Mutating a minibinder against an HNH domain-containing protein

The target, an HNH domain-containing protein from the Chryseobacterium group: MNFNSTEKEIIQKYLSKEILDWSDDELKPIRDKIKHTLKVFWQEQCCYCNRGMEDEFDMIIDIEHILPKSKFRDLTFNYMNLSLSCKRCNMKIKKEKIDFIIDILTAKIDFTDKTNYKFIHPNFDVYKANMHYVNATLDDKKFIKYLPKTPKGEFTYTYFSLDRIERSTFNEIQGVNKNLEDNTDSIPLDIFESLNEILKDV

The starting 74-residue binder: MPRRRDRVRIRIPFEDNGGEPYTFDLEADEDTIETVLEAFLSAFSSVAGDEELREAARRALNSGDVEVTFPPSS

Folding the sequences together gives this model.
Amino acid sequence: MNFNSTEKEIIQKYLSKEILDWSDDELKPIRDKIKHTLKVFWQEQCCYCNRGMEDEFDMIIDIEHILPKSKFRDLTFNYMNLSLSCKRCNMKIKKEKIDFIIDILTAKIDFTDKTNYKFIHPNFDVYKANMHYVNATLDDKKFIKYLPKTPKGEFTYTYFSLDRIERSTFNEIQGVNKNLEDNTDSIPLDIFESLNEILKDV
Amino acid sequence: MPRRRDRVRIRIPFEDNGGEPYTFDLEADEDTIETVLEAFLSAFSSVAGDEELREAARRALNSGDVEVTFPPSS
């Protein structure tokens, strides 16, 4: 992703401000370019839970600062720190926390070293090496299963409460698991538990 | 960098006793797809008792033919 001289001037003007507001209207051309580029690359899927529009009816996906811009100002426009995330993973769980970083000083020296991170890093880890993502539909009933393969996979599964997604229904409008035991529109719990037992060693 | 390489999708169409089309649609990583398919079919057969569905799905998977039609049930 490359910025032309006009775009670079907008970015530099933004970064020169004492208080940064990512929602600044002057930044809109930059945000739109970043979001468009990332949507093509990520196929509009969340970089943490891997769900997209086909998995969640009303999912909203937006620019993710993997290392939060409030603590890593210099990485705000660095594409290697950028991805896409859903509101659930970003705004309800991760927010601006950095408790997924093993050593913050080492991360500040070289943020591209994947050993800095307890979770699967969207850009520096191979997702498939750490986690399998399964999506199934029988008629109108949906099933999502996450199969962690590594300590990073297990941490990611717990950190983003992916078990709640596995139990959620197709009709969760905002990607938030509000009723894990809703019995009207998902695979029955006994089948779900049977699948968990069969698949735990895959 | 493509994120989704090595994922495969299996679509098994079938019909119930009334001739209504149904589809079992499974997407997973290529190296786990057969194990995941067997797990789903086993779990559904244990609830529905339909060994014929399991065998038809295995034949479709083995032949590379992704279309499965169930015989009518009562």

The binder's second strand pairs with the target's edge around N135, T137 and D139, while its first helix rests on a hydrophobic patch that includes target F143, I191, L195, I198 and L199. All structures and binding outcomes here are computed, not measured.

Design 1. F40Y and A43N alter the binder's helix, where F40 rests against target A136, F143 and L195, and A43 against L195. The predicted effect is strongly negative, and no reliable pose emerges. Polar groups may be costly on this greasy surface, but the two mutations cannot be separated.

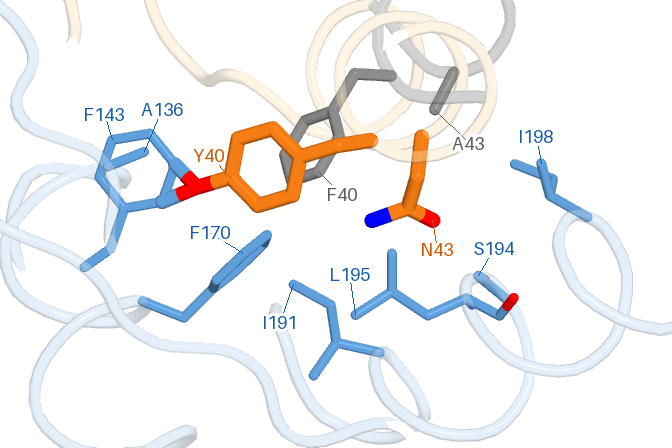
F40Y and A43N near target A136, F143 and L195, with old side chains gray, new ones orange and target residues blue. Each close-up shows one of several predicted models, with close polar atoms joined by dashes; the text follows the consensus of the predictions, so the two can differ.

Design 2. S42D replaces a helix serine that only grazes target I198. This is a poorer predicted binder than the start, with no dependable pose. Contacts offer little explanation, though aspartate generally suits neither helices nor hydrophobic neighbors.

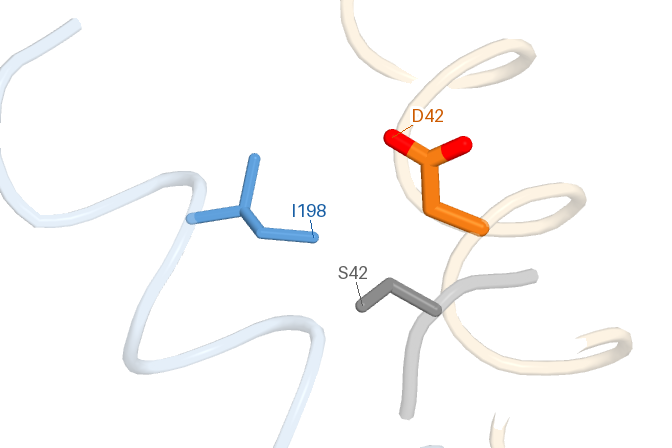
S42D beside target I198.

Design 3. T32I changes a loop residue lying against target H132 and V202. The predicted effect is positive, and this becomes the running best. I32 keeps the same partners, while binder M1 leaves target F41. Trading a hydroxyl for more hydrocarbon probably suits this largely nonpolar spot.

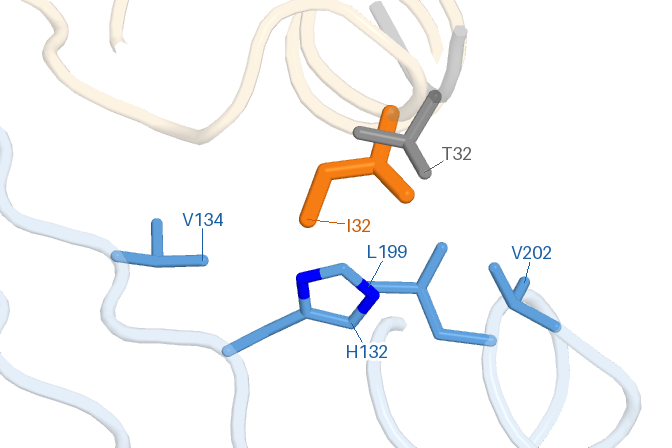
T32I among target H132, V134, L199 and V202.

Design 4. R7I, A28F and D29Q come together on the binder's strands. R7 now has no stable contact, A28 brushes target Y133 and V134, and D29 touches target K128 and hydrogen-bonds to H132. The result is a poorer predicted binder. I7 reaches target Q45, F28 meets V134, and Q29 bonds to the Y133 backbone, but both D29 and I32 of the binder lose their hold on target H132. That loss may outweigh the gains.

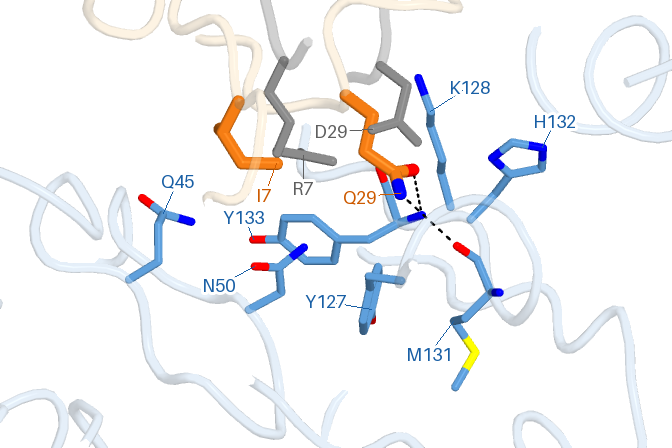
D29Q and R7I with target Q45, K128, H132 and Y133.

Design 5. D25T sits in the pairing strand, where D25 bonds backbone to backbone with target T137. It gives a better predicted binder and is carried forward. T25 keeps the pairing and adds a hydrogen bond to target T137; the pose shifts, and binder R7 engages target N50. The added bond and threonine's preference for strands plausibly both help.

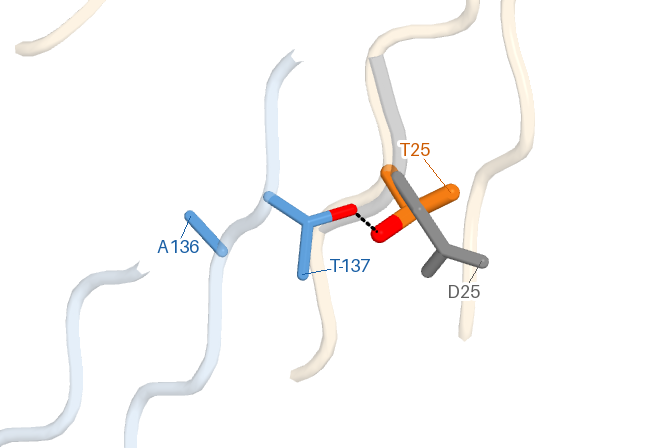
D25T opposite target A136 and T137.

Design 6. L26T, A43I and A48P are combined. Strand residue L26 leans on target A136, helix residue A43 on target I191, and loop residue A48 has no lasting partner. The predicted effect is sharply negative, leaving no trustworthy pose. Lost hydrophobic bulk, a branched helix residue or a constraining proline could each be responsible.

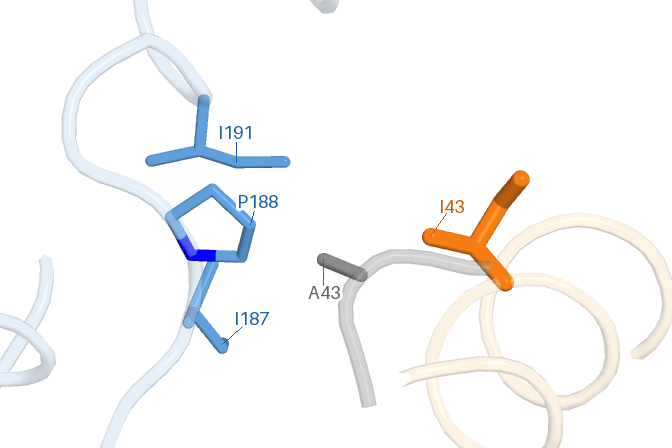
A43I, laid onto the earlier design's pose, near target I187, P188 and I191.

Design 7. A43F enlarges the helix alanine next to target I191. Predicted binding is essentially unchanged, so the running best stands. The ring reaches target F170, Q174 and I191, but the salt bridge from binder R9 to target D55 and the bond from binder D29 to target H132 disappear. Gains and losses may cancel.

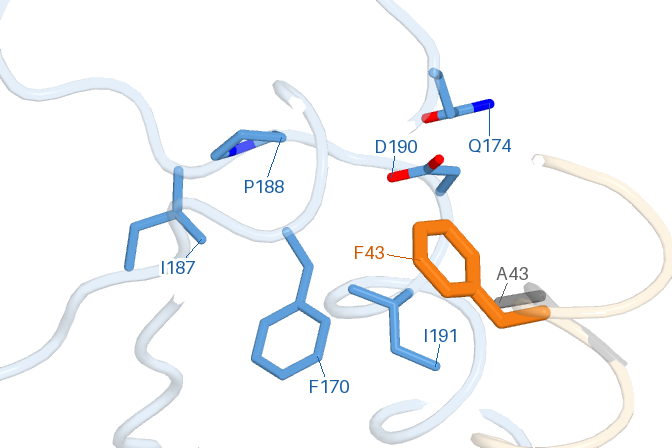
A43F with target F170, Q174 and I191.

Design 8. A39K changes a helix residue that skims target L195 and I198, and S74N changes the C-terminal residue, which has no regular contact. Together they make a better predicted binder, and both are kept. K39 lies along target I198 and V202 and bonds to the I198 backbone, while N74 stays free. In the shifted pose, binder T23 pairs with target D139, although salt bridges to target E54 and D55 go. Lysine's long stem may cover the patch better than alanine, but its contribution is not isolated.

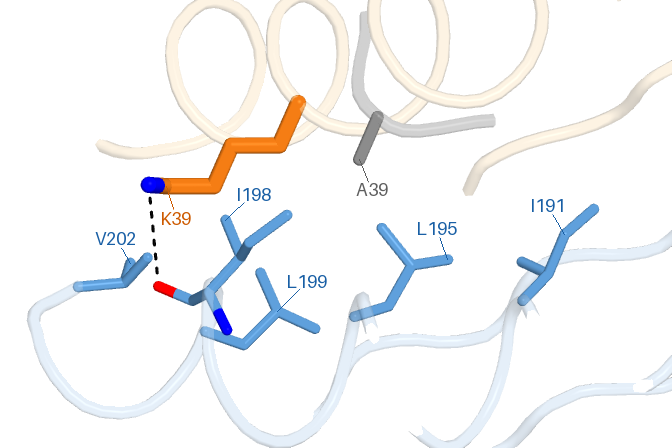
A39K near target L195, I198 and V202.

Design 9. D16G, K39L and F70I follow. Strand residue D16 grazes target D185, K39 contacts target I198 and V202, and loop residue F70 brushes target Q43. The predicted effect is positive, and all three enter the running best. G16 has no steady partner, I70 lightly meets target F41 and Q43, and L39 settles against target S194, L195 and I198. The pose moves, bringing binder I32, V36 and F40 onto target L199, L195 and F170, respectively. Better packing or removal of an acid near target D185 could explain the gain.

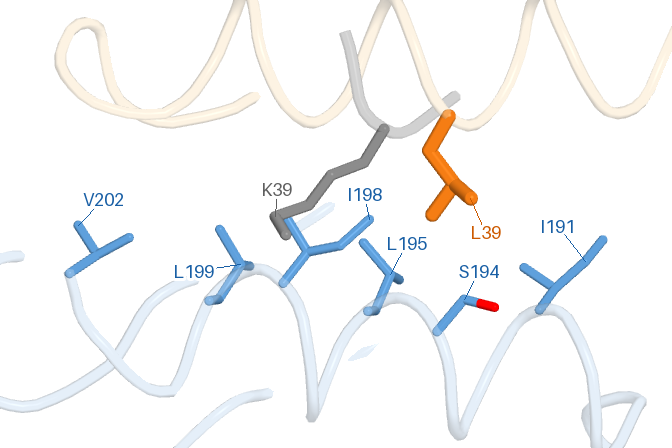
K39L with target S194, L195, I198 and V202.

Design 10. A43F is tried on this background, where A43 just reaches target Q174. The predicted effect is neutral, and alanine stays. F43 contacts target L189 and I191, while binder D29 loses packing against target H132. The position seems to accept a ring without profiting from it.

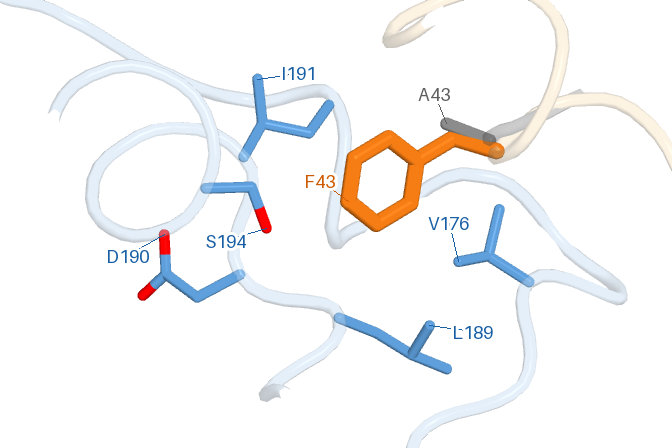
A43F near target L189 and I191.

Design 11. I32L, F44Y and E67I are made together. I32 touches target H132, L199 and V202, helix residue F44 touches target L138 and F170, and strand residue E67 skims target Q43. This design is a poorer predicted binder. I67 now rests on target Q43, but L32 loses target L199, and neither Y44 nor F40 holds target F170. Looser hydrophobic packing is a likely cause, though no single mutation can be blamed.

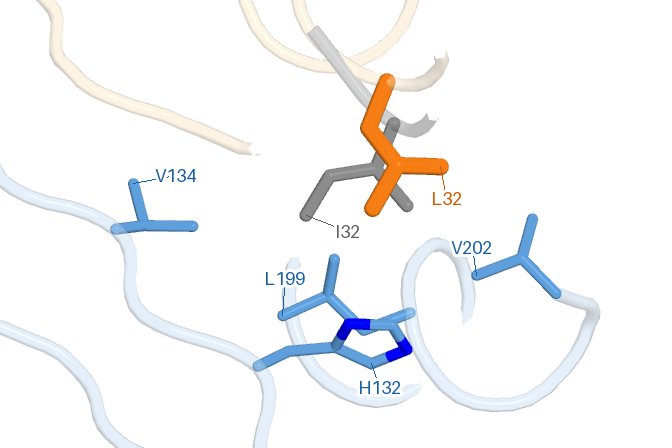
I32L among target H132, V134, L199 and V202.

Design 12. E27K and E34A remove acids. E27, in the pairing strand, bonds to target Q45 and the N135 backbone and lies near the like-charged target D55; helix residue E34 has no stable contact. The predicted effect is negative. K27 forms a salt bridge with target D55 and touches Y133, but the bond to Q45 goes, as do binder T69's contacts with target Q43. These polar losses may matter more than the new charge pair.

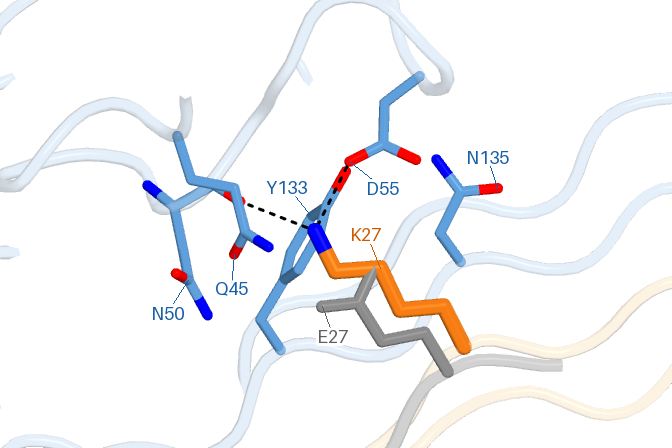
E27K with target Q45, D55, Y133 and N135.

Design 13. L39K restores lysine where leucine meets target S194, L195 and I198. Predicted binding holds about level, and leucine remains. K39 regains the target I198 backbone bond and V202 contact in a shifted pose. Either long side chain apparently serves, suggesting that design 9 owed its gain more to D16G, F70I or both.

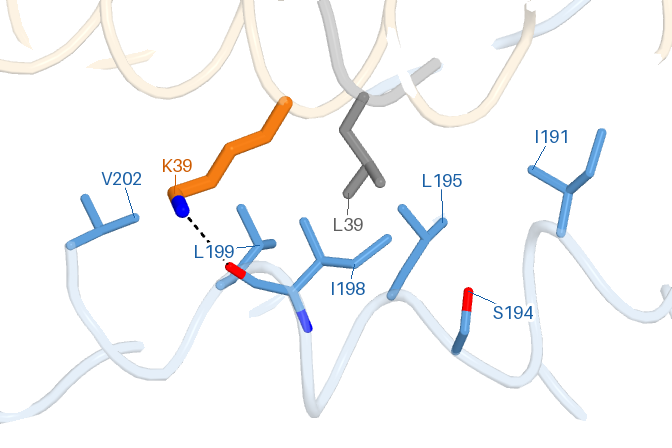
L39K with target S194, L195, I198 and V202.

Design 14. E27K is made alone, replacing the glutamate that bonds to target Q45 and N135 near D55. The outcome is a poorer predicted binder. Yet K27 retains both bonds, forms the salt bridge with target D55 and touches Y133. The contacts do not explain the decline, and the lost Q45 bond in design 12 cannot be the whole story.

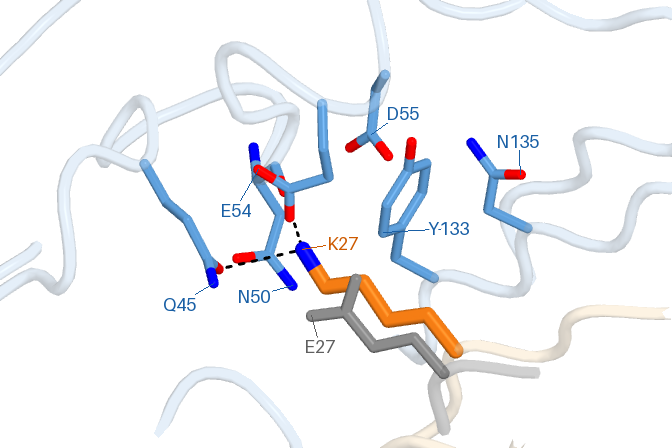
E27K alone, near target Q45, D55, Y133 and N135.

Design 15. E27K is joined by F40S and A48I. E27 has the partners just described, F40 nestles among target A136, F143, F170 and I191, and A48 has no regular contact. The predicted effect is negative. The pose shifts, K27 pairs with target E54, S40 only brushes target V134 and A136, and I48 skims target L138. Losing the ring probably leaves a gap, but E27K is already unfavorable alone.

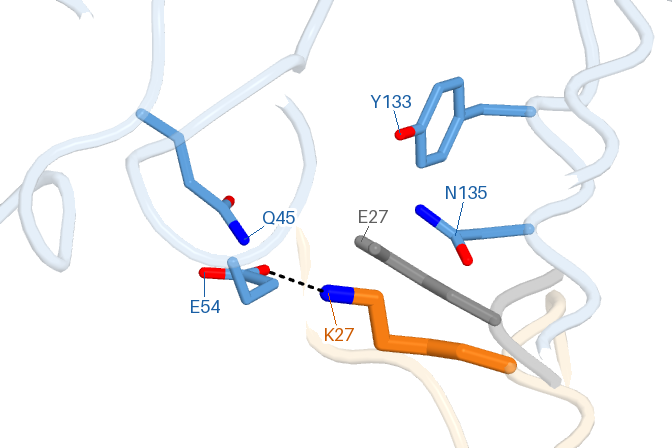
E27K with target Q45, E54, Y133 and N135.

Design 16. F24Y and A43F change a strand residue resting on target A136 and T137 and the helix alanine grazing target Q174. This is a much poorer predicted binder. Y24 makes only glancing contact with the target strand, while F43 meets target I191. Since A43F alone is neutral on this background, the added hydroxyl at 24 is the likely problem, alone or in combination.

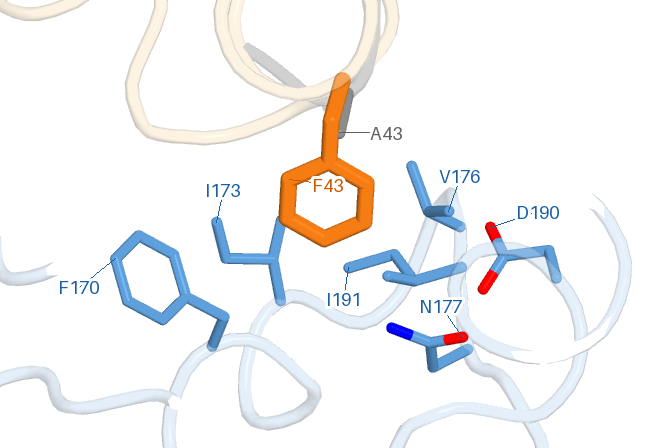
A43F near target F170, I173 and I191.

The overall best is design 9, a far better predicted binder than the start, with a confidently modelled interface. It carries D16G, D25T, T32I, A39L, F70I and S74N: MPRRRDRVRIRIPFEGNGGEPYTFTLEADEDIIETVLELFLSAFSSVAGDEELREAARRALNSGDVEVTIPPSN

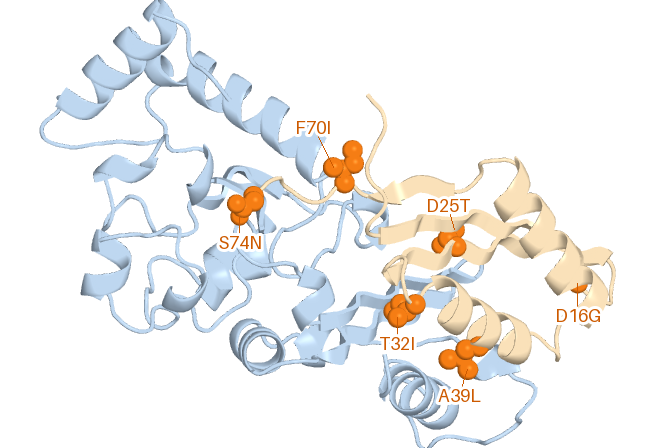
The final complex, with the target pale blue, the binder pale orange and side chains that differ from the start as orange spheres.

The predictions favor a binder that pairs a strand with target N135, T137 and D139 through positions 27, 25 and 23. Threonine suits binder position 25, and glutamate outperforms lysine at 27 despite the nearby target D55. Polar contacts border this strand, including binder D29 with target H132 and binder R7 with target Q45 and N50.

Hydrophobic side chains carry the rest. The predictions favor isoleucine over threonine at binder position 32, against target H132, L199 and V202, and accept leucine or lysine at 39, beside target I198. Binder F24, F40 and F44 cover the surface around target A136, L138, F143 and F170. Every design that puts a hydroxyl-bearing residue at one of these three positions fares worse, although always with other mutations present. Aspartate at binder position 42 is also disfavored, and phenylalanine at 43 brings no predicted gain.